User: The target is a NERD domain-containing protein from Eubacteriales, possibly just one domain of it.

Target sequence: MIDEVKDDLPELLNHITTLKKSSWDKQKREYMCESKMKVINFDKIPKAYNRGKGWSILPKSNDALYIDVKGQWYFIEFKNGSINSGEIYKKLFDSIVMLLDEKIIPDIQFVRDNINYILVYNSNKYGKVANYPARESIYRYTFERAEEEEKLFDIDKFEQYLFKATHTYTPSLFVKNFILPKEREEGIAVEN

Starting minibinder: MERLERRLERLLRRLERLEREYERARSSGSSSEDELDRLAREIFRTRTRAEIVINRIKFARAQ

Modelled complex:
């Protein structure tokens, strides 16, 4: 049987869900994101990748993969609790290696040119806002409204050799800088 | 190469049909939220397939 290309969404990536569902935090029983944007549930990839291999310890993976109308790719990781940088790094590296090994992307240059990384973190736990939780309600309110991205967890170093761009966003900044623009681009942002 | 290009043509035609269907359903106001969601899912799926094929074509041409 000629394999027409594995080019109808490769079976490895055929796990479509919403960004909201990908953002579920089981411990706090809450969503970090309310958007119904369609994404690939990349959390399903390690098990699919292991099919036929029989490994007991699976590769790690990011939560979601979004590919936009312009062909830009976004790995998205939601982390509502404590963040271990080593675990974050292992997830992003394993995700890239699986895509390379399955020949879904051709090389590292594709990542450099086309794949972006976003970590969405809890502002009550990290960043300047977390450092002022018991102080001044006015200061905390004002800082949160400034809407400035903080570069955390040393993730932005990967812009030098791996990703096209990296972001560490609070949930609010994720809505402003990613969700609203992308929903507008897709023409499905008629939710009020 | 020719196989990839034919696949892309099919995917782009399907994407165009799905986008028109979505717009008609949204504009008419008679379609359910579930139907709009289903069309959005198919549009995303089809667009993603097309982007992957485009990248394979570009890579093959660079060889």
């Amino acid at each position: 049987m000629i394999d027409e290309v594995k080019d109808d969404l490769p079976e490895l990536l055929n796990h479509i869900t919403t960004l909201k569902k990908s953002s579920w935090d089981k411990q706090k029983r809450e969503y970090m994101c309310e958007s119904k944007m369609k994404v690939i549930n990349f959390d399903k990839i390690p098990k699919a990748y292991n099919r036929g291999k029989g490994w007991s310890i699976l590769p790690k993976s990011n939560d979601a993969l979004y590919i936009d109308v312009k062909g830009q790719w976004y790995f998205i990781e939601f982390k509502n609790g404590s963040i271990n940088s080593g675990e974050i790094y292992k997830k992003l590296f394993d995700s890239i290696v699986m895509l390379l090994d399955e020949k879904i992307i051709p090389d590292i240059q594709f990542v450099r040119d086309n794949i972006n990384y976003i970590l969405v973190y809890n502002s009550n736990k990290y960043g300047k806002v977390a450092n002022y939780p018991a102080r001044e309600s006015i200061y905390r309110y004002t800082f949160e409204r400034a809407e400035e991205e903080e570069k955390l967890f040393d993730i932005d170093k990967f812009e030098q050799y791996l990703f096209k761009a990296t972001h560490t966003y609070t949930p609010s900044l994720f809505v402003k800088n990613f969700i609203l623009p992308k929903e507008r681009e897709e023409g499905i942002a008629v939710e009020n | 190469m020719e196989r990839l290009e034919r696949r892309l043509e099919r995917l782009l035609r399907r994407l165009e049909r799905l986008e028109r269907e979505y717009e008609r359903a949204r504009s008419s106001g008679s379609s359910s939220e579930d139907e709009l969601d289903r069309l959005a899912r198919e549009i995303f799926r089809t667009r993603t397939r097309a982007e992957i094929v485009i990248n394979r074509i570009k890579f093959a041409r660079a060889q």

Model: All structures and binding effects described here are computed predictions, not measurements.

User: Does the E19R candidate outperform the starting design at binding?

Model: Yes, it is predicted to outperform it by a wide margin. On the binder's first helix, E19 has no stable contact, and R19 only grazes target A189 and V190. Elsewhere, binder R7 and R49 lose salt bridges to target D7 and D8, and binder R47 stops packing against target D68. These contacts do not explain the gain, but E19R carries forward.

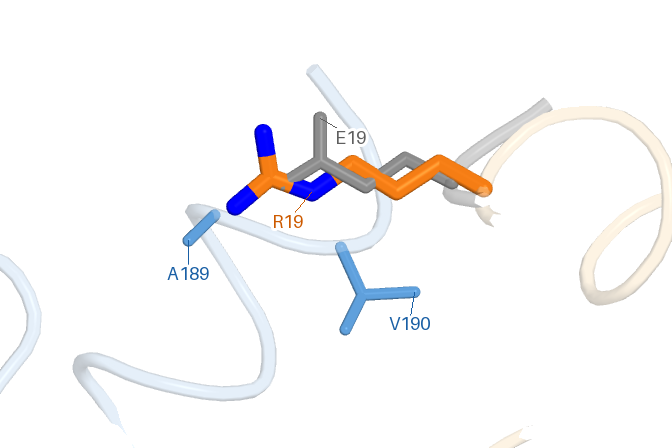
E19R beside target A189 and V190, with the old side chain gray, the new one orange and target residues blue. In every panel, a dashed line is a polar contact in that particular model; the text goes by what most predictions agree on, which may be fewer bonds.

User: How does R49Q change affinity for the target?

Model: It probably lowers it sharply. R49, on the binder's second helix, rests against target L13, whereas the glutamine version has no reliable modelled placement. Arginine's reach or charge may matter here. The best design so far keeps R49.

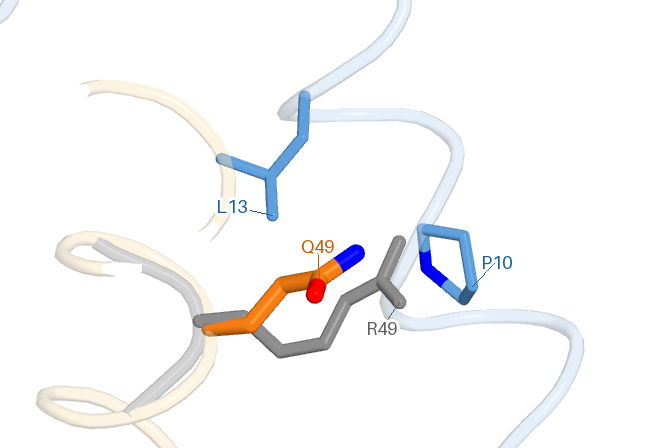
R49Q overlaid on the earlier pose, near target P10 and L13.

User: Is R19G with R41Q a gain or a loss for binding?

Model: Seemingly a large loss, with no dependable binding position predicted. Binder R41 lies against target I16, close to the like-charged K38. Glutamine would ease that repulsion but has less reach, while glycine removes R19 and tends to destabilize helices. Neither swap can be blamed alone, and both are dropped.

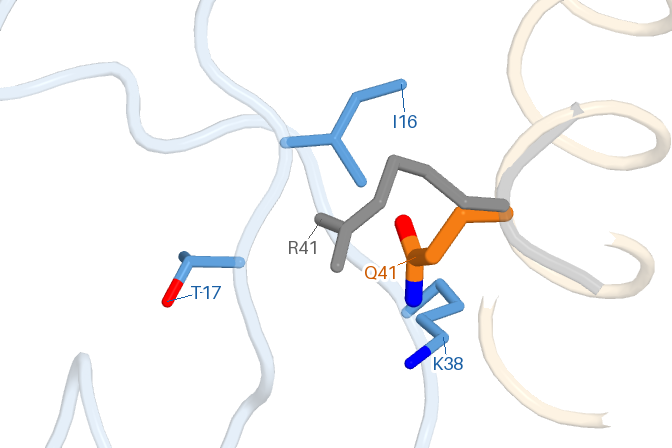
R41Q overlaid on the earlier pose, near target I16, T17 and K38.

User: Does F44Y outperform the best design so far?

Model: No, it is predicted to bind far worse. Binder F44 nestles among target I16, K38, V39, I40 and Y66. Tyrosine adds only a hydroxyl, yet the complex becomes uncertain. This largely nonpolar site may lack room or a hydrogen-bonding partner for that group, so F44 stays.

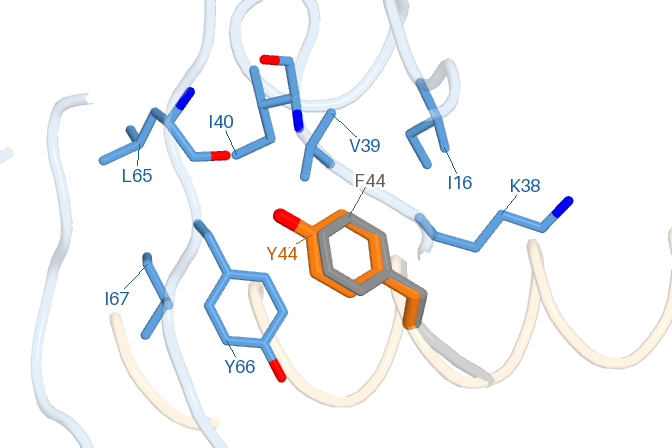
F44Y overlaid on the earlier pose, among target I16, K38, V39, I40 and Y66.

User: How do R19E and R47L together change affinity?

Model: They probably lower it greatly, and no clear docking emerges. Binder R47 hydrogen-bonds to the backbone of target I67 and D68, leans on V69 and forms a salt bridge with E186. Leucine's side chain cannot make those polar links. However, R19E also undoes the earlier gain, so the cause is ambiguous. Neither is kept.

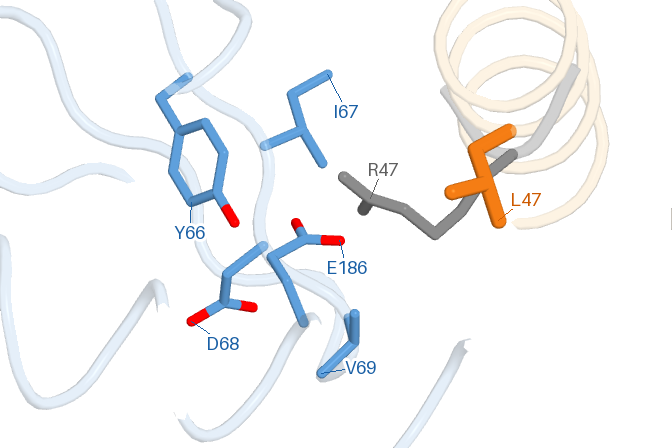
R47L overlaid on the earlier pose, near target I67, D68, V69 and E186.

User: Is R7K with R19E a gain or a loss?

Model: Seemingly a heavy loss, leaving the predicted placement unresolved. R7, on the binder's first helix, has no lasting contact in the best design so far, and lysine preserves its charge. Reversing the helpful swap at binder position 19 is a plausible cause, though R7K is not tested alone. Both arginines remain.

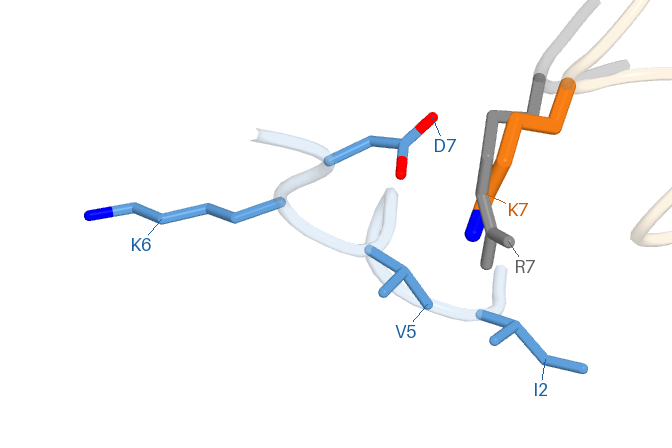
R7K near target I2, V5, K6 and D7.

User: Does the candidate with E23R and R47I outperform the best design so far?

Model: No, its predicted binding is much poorer, with no trustworthy pose. E23, on the binder's first helix, makes no consistent contact, while isoleucine would give up R47's bonds to the target backbone and E186. That makes R47I the likelier cause, although the pair cannot establish it. Both swaps are set aside.

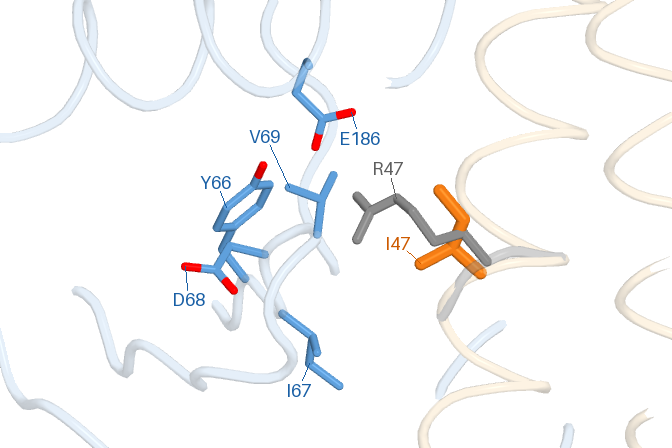
R47I overlaid on the earlier pose, near target I67, D68, V69 and E186.

User: How does R56K change affinity?

Model: It probably reduces it steeply. R56, on the binder's second helix, only brushes target V5, L9, K103 and I104, yet the lysine version finds no convincing position. Such light contacts do not explain the drop. Since the charge is unchanged, arginine's length or broader hydrogen-bonding tip may count. R56 stays.

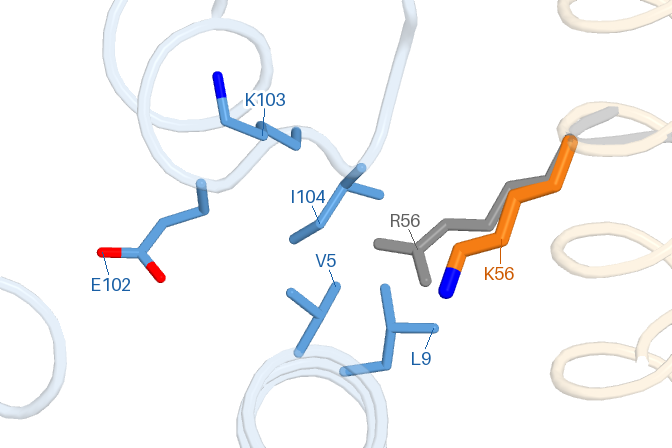
R56K overlaid on the earlier pose, near target V5, L9, K103 and I104.

User: Is R47L with R49K a gain or a loss?

Model: Seemingly a large loss, and the modelled complex is unreliable. Leucine removes binder R47's polar links, while lysine shortens the side chain that rests on target L13. Keeping a positive charge at binder position 49 does not rescue the pair, but lysine's own effect is unknown. Neither swap carries forward.

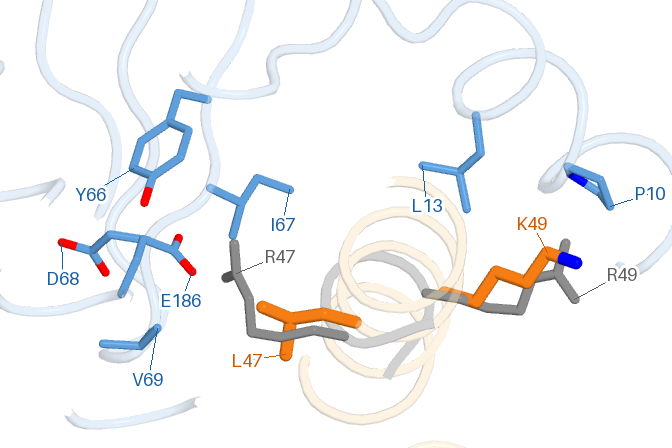
R47L and R49K overlaid on the earlier pose, near target L13, I67, D68 and E186.

User: Does R47Y with E51D outperform the best design so far?

Model: No, it is predicted to fall far short, with no well-defined docking. Tyrosine can donate a hydrogen bond but cannot replace binder R47's salt bridge to target E186. Aspartate shortens binder E51, which lies against target I67, and could bring its charge nearer that nonpolar surface. Either might hurt, and both are discarded.

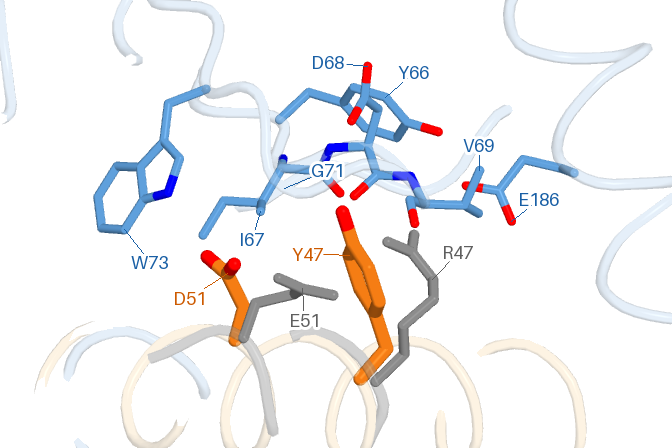
R47Y and E51D overlaid on the earlier pose, near target I67, V69, G71 and E186.

User: How does T48V change affinity?

Model: It probably raises it. On the binder's second helix, T48 touches target L13 and I67, whereas V48 sits against L9, I40 and I67. Valine replaces threonine's hydroxyl with a methyl, which likely suits these greasy neighbors better. The pose also shifts, adding salt bridges from binder R7 to target D7 and from binder E33 to target K36. T48V joins E19R in the best design so far.

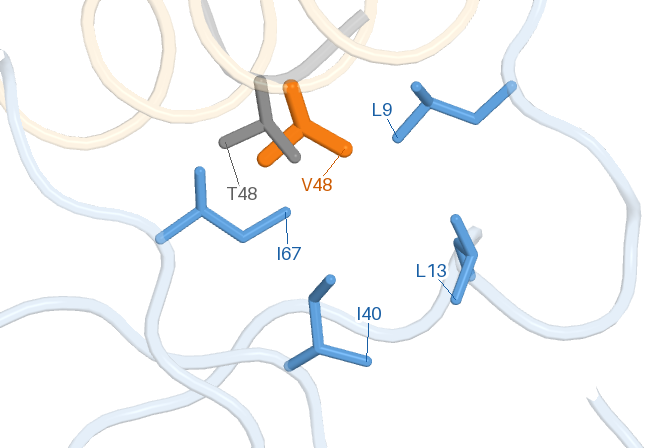
T48V among target L9, L13, I40 and I67.

User: Is R47I on its own a gain or a loss?

Model: Seemingly a severe loss. In the shifted pose, binder R47 hydrogen-bonds to the backbone of target I67, lies along D68 and V69, and pairs with E186. With isoleucine, no credible placement is predicted. This single swap suggests that nonpolar bulk cannot replace arginine's reach and polar bonds, consistent with the paired swaps here. R47 is retained.

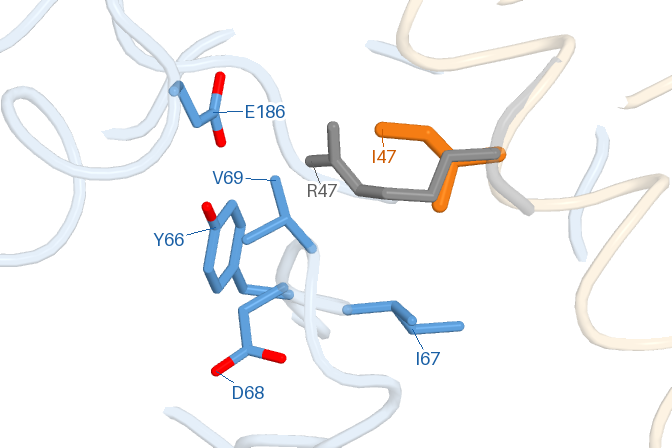
R47I overlaid on the earlier pose, near target I67, D68, V69 and E186.

User: Does E51Y with F59I outperform the best design so far?

Model: Yes, it is predicted to outperform it. Binder E51 only packs against target I67, while Y51 also covers G71 and hydrogen-bonds to the backbone of V69 and G71. A ring with a polar tip seems well matched to that mix of nonpolar surface and exposed backbone. Near the end of the same helix, I59 keeps F59's contact with target P106 and adds K103. The credit cannot be divided, and both swaps carry forward.

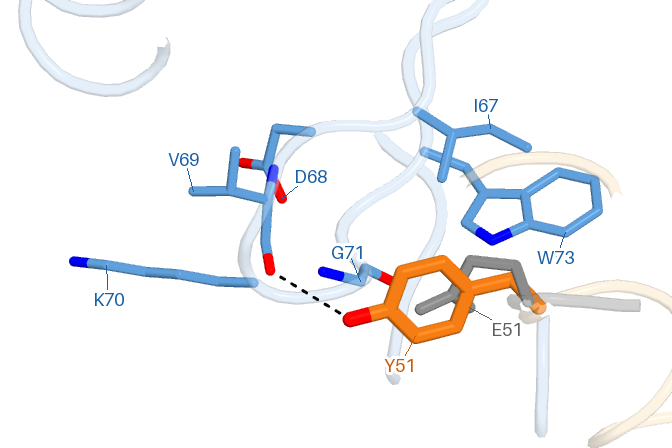
E51Y beside target I67, V69 and G71.

User: How does K58R change affinity?

Model: It probably leaves it about unchanged. K58, on the binder's second helix, has no persistent contact, while R58 reaches target P106. Binder I59 already touches that proline, so the extra contact may add little. K58 stays.

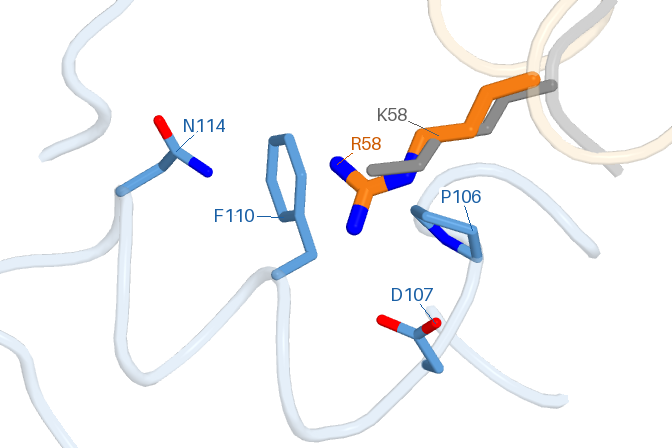
K58R near target P106, D107 and F110.

User: Is R26V a gain or a loss?

Model: Seemingly neither, as predicted binding is much the same. R26, on the binder's first helix, hydrogen-bonds to the backbone of target G187 and lies against A189. Valine keeps neither contact, suggesting that this stretch near the target's C-terminus contributes little through R26. The swap is not adopted.

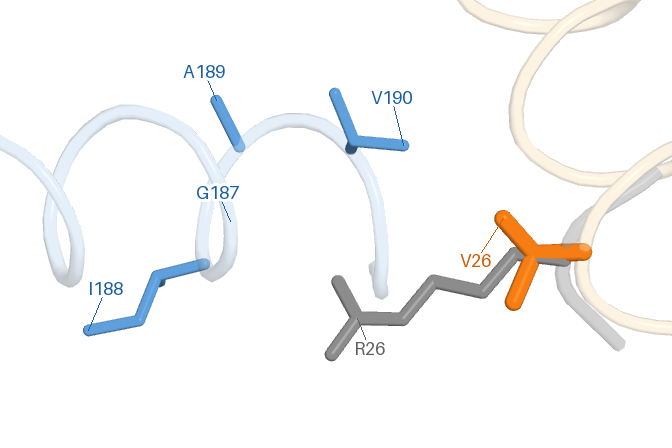
R26V near target G187, I188 and A189.

User: Which design is best overall, and what does this target want from a binder?

Model: The best carries E19R, T48V, E51Y and F59I. It is predicted to bind far better than the start, with a confidently modelled interface.

Final sequence: MERLERRLERLLRRLERLRREYERARSSGSSSEDELDRLAREIFRTRVRAYIVINRIKIARAQ

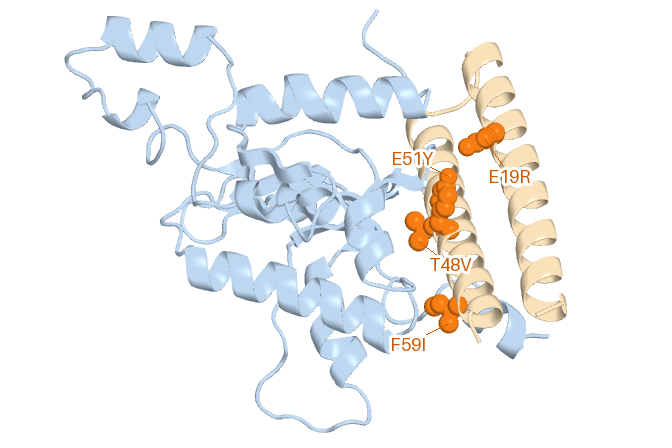
The final complex, with the target pale blue, the binder pale orange and side chains that differ from the start as orange spheres.

The predictions favor an interface carried by the binder's second helix, with a nonpolar center. Binder F44 fills the site around target I16, I40 and Y66, and binder V48 meets target L9, I40 and I67. Binder I52, never varied, covers target P10, L13 and I104. Tyrosine at binder position 51 and isoleucine at 59 are favored as a pair.

Around that center, the predictions favor arginines. Binder R47 links the backbone of target I67 with E186, binder R49 now rests on target L9, and binder R56 now hydrogen-bonds to the backbone of target E102 and K103. Binder R41 bonds to the backbone of target I16, though its contribution is not isolated. Arginine is also favored over glutamate at binder position 19, for reasons the contacts leave open.

The predictions argue against a hydroxyl at binder position 44 or 48, and against shortening the arginines at 47, 49 and 56, even to lysine at 56. Binder positions 26 and 58 appear more forgiving, since losing or adding a contact there barely changes predicted binding.